# A nanobody against an aminoglycoside phosphotransferase domain-containing protein

The starting design was a 119-residue nanobody, set against a largely helical patch on a bacterial aminoglycoside phosphotransferase domain-containing protein. All structures and effects described here were predicted by computer, and binding was never measured.

Target sequence: MIVRPPSADSFLALYNGRLQGMLTAELHAQTAAALPRECTWHLIHPQAQPTPTIEPLAGDVVHAQFLDLVAELAALHALHRGTGWTFVGEHGHEWLIKVFNPRQCGNGCGCYTPPVWRVYTTLCPSAAALAATAPPPPDPTLFATFSERARQFFHTGGAG

Starting nanobody: QVQLAETGGGLVQPGGARTLSCAASESIASFFQVGWYRQAPGKPRELVAEIYKNGSTYYGDSLKGRFTISRDNAANTVNLQMNNLAPEDTALYYCNAFLVSPDSAAHYWGQGTQVTVSS

Folding the sequences together gives this model.
């Protein structure tokens, strides 16, 4: 696995795999210091219309944005013991970060899993893998509130 | 609430050296990281160097080998030693600190100190 070049399989495996929730501002900051900065990352916007978008980012920019994220989460009082909005995975020196937006949890949407707001990764997904990050269409048969389902999801400490 | 004050700027000859200091109203050892940034007129602010609470450092790409960041806990300062200065190093230099606790995180900025390398 490690000797293979980045591919759609490597991206989706990490994207859909077990990720660690950044449950405190301190863990967030410690993780920011561990992220590789002397390489190219990619920023994915899964909710972009009409399709998800991807752009390259320097590692220094990712580090700065990751610290800005924790500052914003703290200002929103969104960090509590057991509650995470940023989920991080690393395998074979490749990194992936899923970011969720607390402001989207107050809208009462009908989905069980909150939509992914941003993905930062050292992997370069194929067009098919990138498209697969798009949120599913709304399910009109769901009546459960988004905040109720999101609360259960985020308190398990994983995004999976 | 945290206050940062930069000192050490001024006029320097090309090839010269200068040390900037960033003093803080709180213990400098308590910050997760402290960094130096610079901005020339009409240009975006850029990273010069950072030092983390554990003592590790990071430098912007174009500045490696000429600049050194260090922390002086006794003086409660973070210092930037600049060597072999050139006119392109002319800028307003800012100190930034990132403070984090279990439920709080914020950046703090100083007012900046000007470094001018004569042409």

Residues are numbered sequentially along each chain, not by an antibody scheme. Each of the binder's complementarity-determining regions (CDRs) met the target. In CDR1, Phe32 lay against the target's Ala29 and Gln30. In CDR2, Glu50 formed a salt bridge with Arg37, Tyr52 hydrogen-bonded to Arg37 and His63, and Tyr58 hydrogen-bonded to Asp60. In CDR3, Phe98 covered the target's Leu67 and Val70, while Val100 rested on Ala25 and Glu26.

Each trial made one mutation in the reference, meaning the best design up to that point.

## CDR1 and the middle of CDR3

In trial 1, the binder carried Gln33Leu, and its predicted affinity rose. Both side chains only grazed the target's His63 and Leu67, so the contacts did not explain the gain. A nonpolar residue may simply have suited the neighborhood of Leu67 better. Leu33 entered the reference.

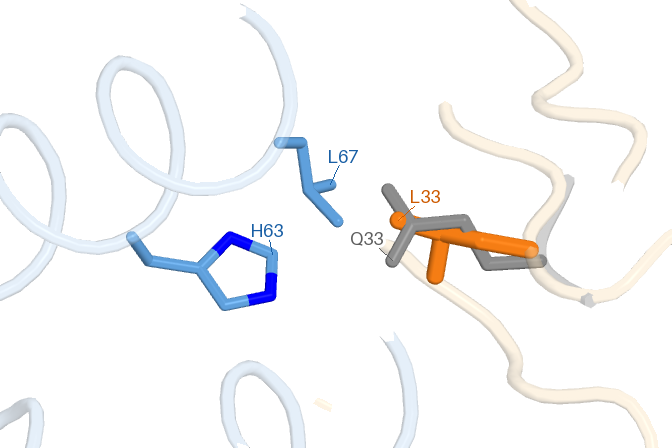
Gln33Leu beside the target's His63 and Leu67, with the old side chain in gray, the new one in orange and target residues in blue. Throughout, dashed lines are the polar contacts of just the one model drawn; the description keeps to bonds found in a majority of the models.

When the binder underwent Pro102Gly in trial 2, the complex was predicted to form more readily. The proline had made marginal contact with the target's Glu26, and the glycine merely brushed Ala25. Elsewhere, binder Phe32 reached Ala33, and Glu50 replaced Tyr52 as the hydrogen-bond partner of the target's His63. Glycine frees a backbone that proline restrains, which may have let the binder settle differently. Gly102 was also kept.

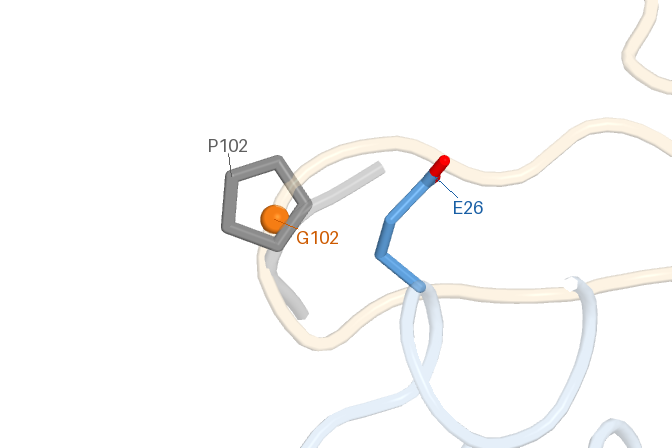
Pro102Gly and the target's Glu26.

In trial 3, the binder took on Phe32Tyr, and the result was a loss of predicted binding. Phenylalanine had spanned the target's Ala29, Gln30 and Ala33. Tyrosine added a hydrogen bond to the Ala29 backbone but left Gln30, and binder Asp103 parted from His80. The new bond apparently did not repay the disturbed packing, and Phe32 stayed.

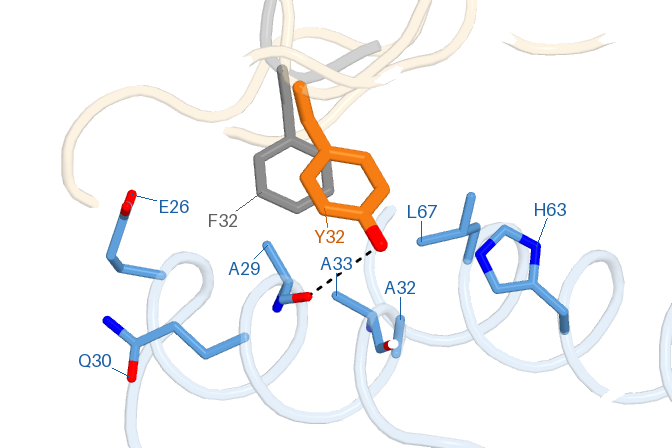
Phe32Tyr among the target's Glu26, Ala29, Gln30, Ala32, Ala33, His63 and Leu67.

Phe32Ile, in trial 4, greatly weakened modelled binding. Isoleucine held only the target's Ala29, and binder Val100 lost touch with Glu26. Hydrophobicity alone was evidently not enough, since a short, branched side chain covers less of a helix face than a flat ring does.

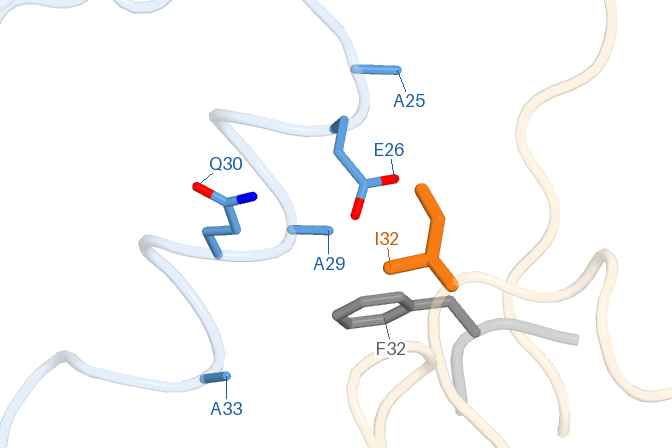
Phe32Ile with the target's Ala25, Glu26, Ala29, Gln30 and Ala33.

## CDR2 and the CDR3 flank

The predicted affinity conferred by Glu50Tyr in trial 5 trailed that of the reference. Tyrosine still lay against the target's His63, but gave up the glutamate's hydrogen bond to it and the salt bridge with Arg37. Losing the negative charge beside that arginine was the likely cost.

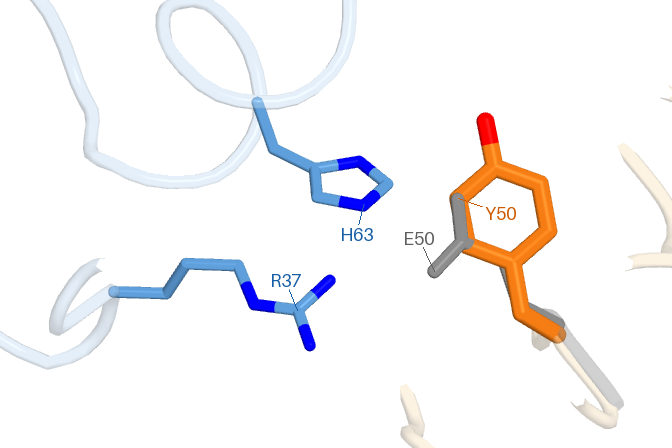
Glu50Tyr with the target's Arg37 and His63.

Trial 6 changed the binder by Ser104Asp, with no net effect on predicted binding. Both residues sat at the fringe of CDR3, scarcely reaching the target's Ala25 and Ala74, which offered the charge no partner. The hydrogen bond to His63 passed from binder Glu50 back to Tyr52, so this exchange did not necessarily signal a penalty. Ser104 remained.

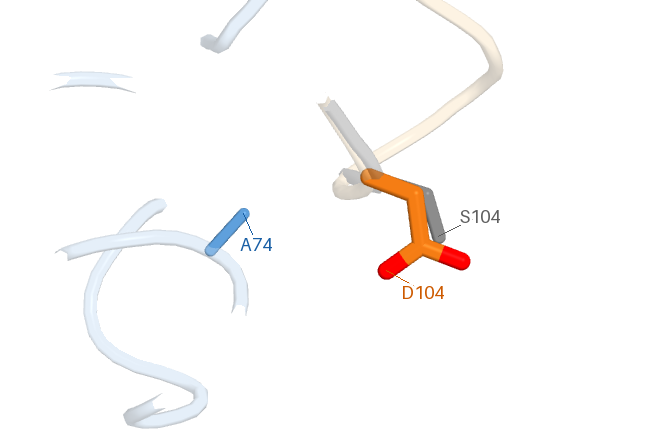
Ser104Asp near the target's Ala74.

With Tyr58Lys in trial 7, the binder's expected affinity fell. Tyrosine had lain against the target's Arg37 and Asp60 and hydrogen-bonded to the latter. Lysine formed salt bridges with Glu38 and Asp60, but also brought its positive charge close to Arg37. Repulsion and the missing ring probably outweighed the new pairings on this surface of mixed charge.

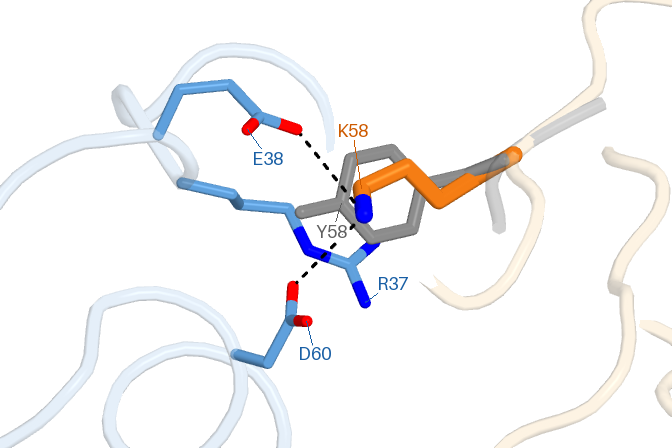
Tyr58Lys with the target's Arg37, Glu38 and Asp60.

After Ala105Leu in trial 8, the modelled complex formed far less readily. Alanine had touched the target's Val70, and leucine extended to Ala25 and Ala71 as well. However, binder Phe98 lost Val70, and Phe32 lost Gln30 and Ala33. The larger side chain seemed to act as a wedge, gaining local contacts at the expense of the aromatic residues.

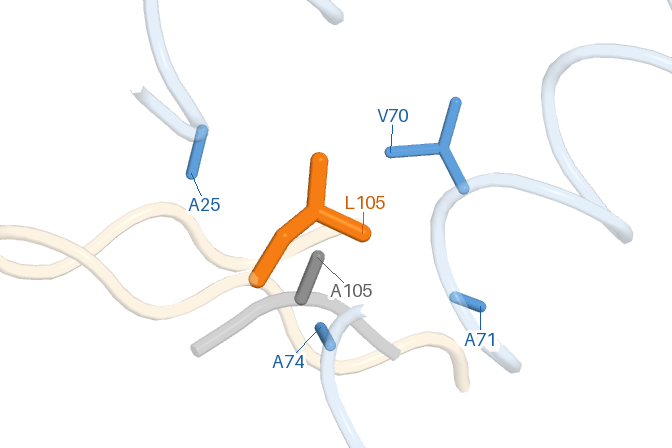
Ala105Leu with the target's Ala25, Val70, Ala71 and Ala74.

## The aromatic and charged core

In trial 9, the binder took on Glu50Asn, resulting in a large loss of predicted binding. No reliable binding position emerged, so new contacts could not be assigned. Like tyrosine, asparagine lacks a charge to pair with the target's Arg37. It may have fared worse because it also lacks the bulk to lean on His63.

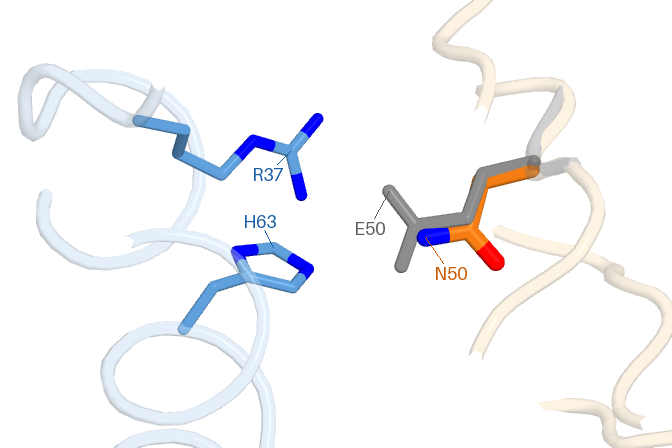
Glu50Asn, laid onto the earlier design's pose, with the target's Arg37 and His63.

Phe98Tyr, in trial 10, weakened computed binding. The tyrosine stayed on the target's Leu67 and hydrogen-bonded to its backbone, but no longer covered Val70. Binder His107 also lost its hydrogen bond to Asp68. Satisfying the hydroxyl may have drawn the ring away from a greasy patch better suited to phenylalanine.

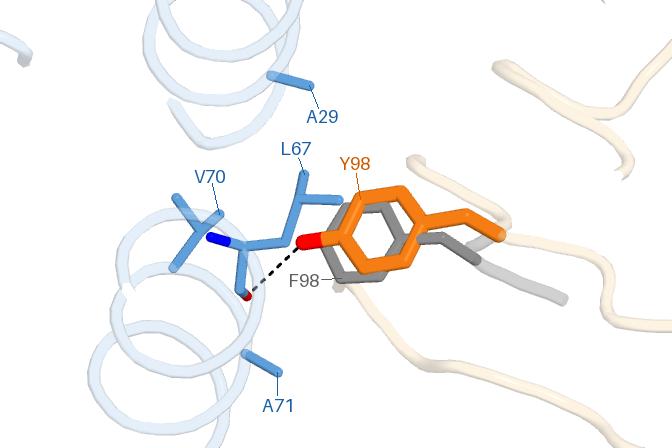
Phe98Tyr with the target's Ala29, Leu67, Val70 and Ala71.

The predicted affinity with Tyr58Ser in trial 11 fell far short of the reference. Serine retained a hydroxyl, yet lost the target's Asp60 and hardly reached Arg37. Taken with the milder setback from lysine, this suggested that the position needed length, ideally a ring that both packed and carried a hydrogen-bonding group out to Asp60.

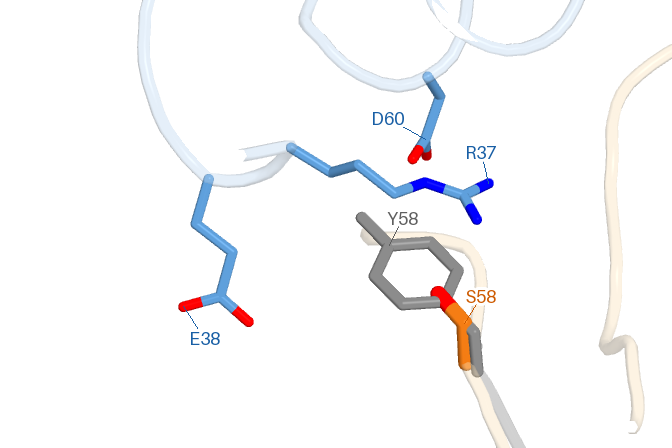
Tyr58Ser with the target's Arg37, Glu38 and Asp60.

Trial 12 changed the binder by Tyr52Glu, and severe impairment of predicted binding followed. Tyrosine had rested on the target's Ala33 and hydrogen-bonded to Arg37, whereas the variant could not be placed on the target with confidence. Although glutamate can pair with arginine, here it removed the ring and added a negative charge near binder Glu50. Either change could have been responsible.

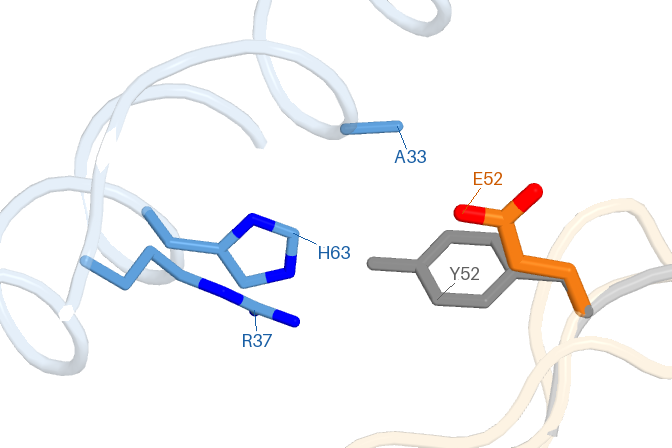
Tyr52Glu, laid onto the earlier design's pose, with the target's Ala33, Arg37 and His63.

## CDR1 and the CDR3 rim

With Ser104Gly in trial 13, expected affinity held steady. Glycine, like serine and aspartate, only skimmed the target's Ala25 and Ala74, suggesting that this side chain contributed little. The reference was unchanged.

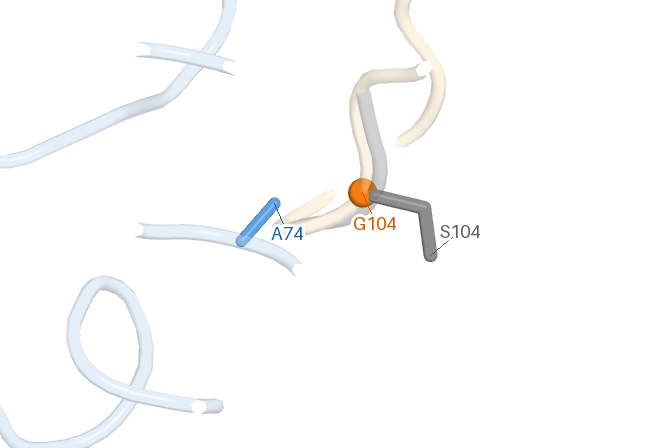
Ser104Gly near the target's Ala74.

When the binder underwent Phe32Trp in trial 14, the complex was predicted to form about as readily. Tryptophan gave up the target's Ala33, but kept Ala29 and Gln30 and hydrogen-bonded to the Ala29 backbone. Tyrosine had made such a bond too, so broad coverage of the helix seemed to matter more than the bond. With nothing gained, Phe32 was retained.

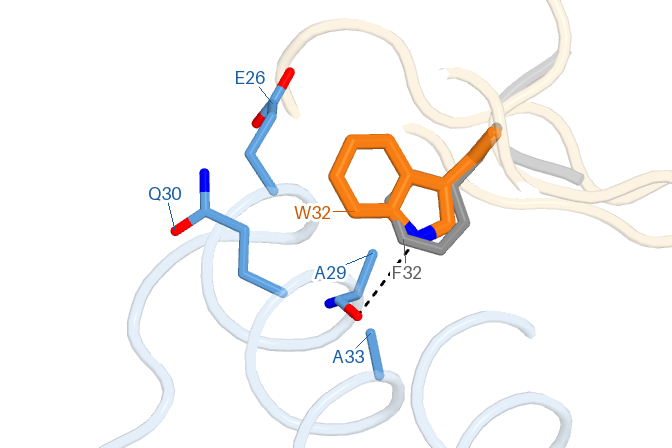
Phe32Trp with the target's Glu26, Ala29, Gln30 and Ala33.

In trial 15, the binder took on Asp103Glu, with essentially no change in predicted binding. Aspartate had hydrogen-bonded to the target's His80 and lain against it. The longer glutamate lost that bond but touched both Leu79 and His80, apparently an even trade. Asp103 stayed.

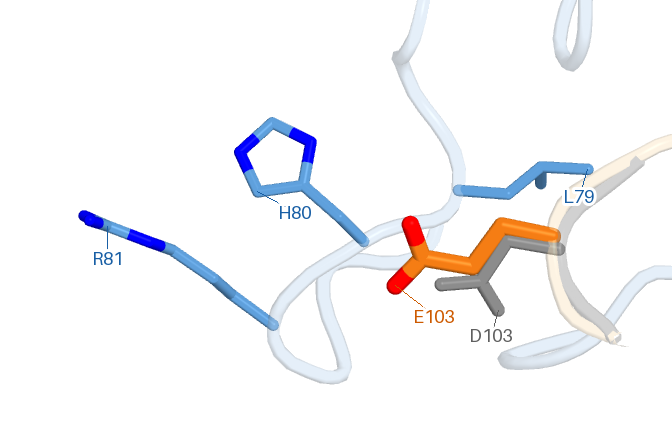
Asp103Glu with the target's Leu79, His80 and Arg81.

His107Arg, in trial 16, strengthened modelled binding. Histidine had rested on the target's Leu67 and hydrogen-bonded to Asp68. Arginine kept Leu67, formed a salt bridge with Asp68 and reached the backbone of Ala64 with a hydrogen bond. Its length and charge probably suited this acidic spot beside a nonpolar patch. Binder Tyr37, in the framework, also gained contact with Ala64, and Phe98 with Ala29, while Phe32 left Gln30 and Ala105 left Val70. Arg107 entered the reference.

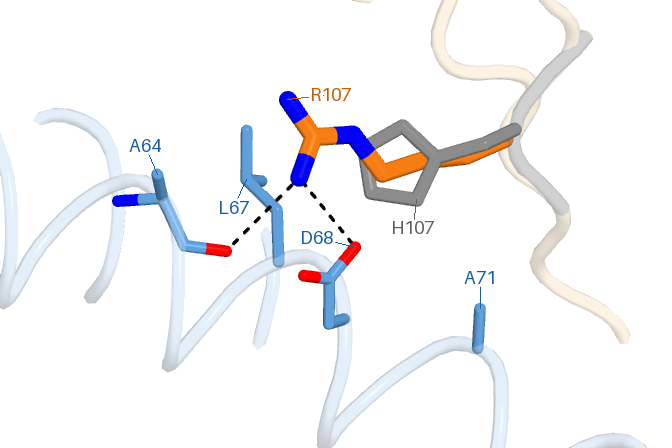
His107Arg with the target's Ala64, Leu67, Asp68 and Ala71.

## The resulting design

The best design combined Gln33Leu, Pro102Gly and His107Arg. It was predicted to bind far better than the starting nanobody, with a confidently modelled interface.

Final nanobody: QVQLAETGGGLVQPGGARTLSCAASESIASFFLVGWYRQAPGKPRELVAEIYKNGSTYYGDSLKGRFTISRDNAANTVNLQMNNLAPEDTALYYCNAFLVSGDSAARYWGQGTQVTVSS

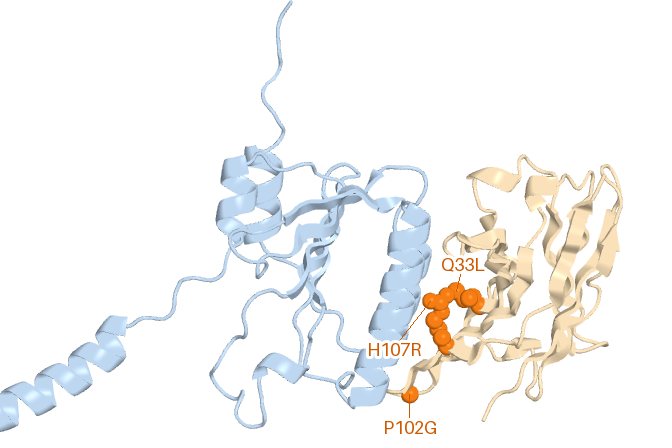
The whole final complex, with the target in pale blue, the binder in pale orange and side chains that differ from the start as orange spheres.

## What this target asks of a binder

On the target's helices, the predictions favored broad, largely nonpolar rings: phenylalanine or tryptophan at binder position 32 over Ala29, and phenylalanine at 98 over Leu67 and Val70. Around the target's Arg37, Asp60 and His63, they favored glutamate at binder position 50, with tyrosines at 52 and 58 supplying both packing and hydrogen bonds. Arginine at 107 complemented the target's Asp68. Leucine at 33 and glycine at 102 helped despite little direct contact, while 103 and 104 tolerated the substitutions tried.

The predictions argued against adding a hydroxyl to the ring at 32 or 98, replacing the rings at 32, 52 or 58 with smaller or charged side chains, removing the charge at 50, and putting leucine's bulk at 105. New contacts tended not to pay when they came at the cost of existing aromatic packing.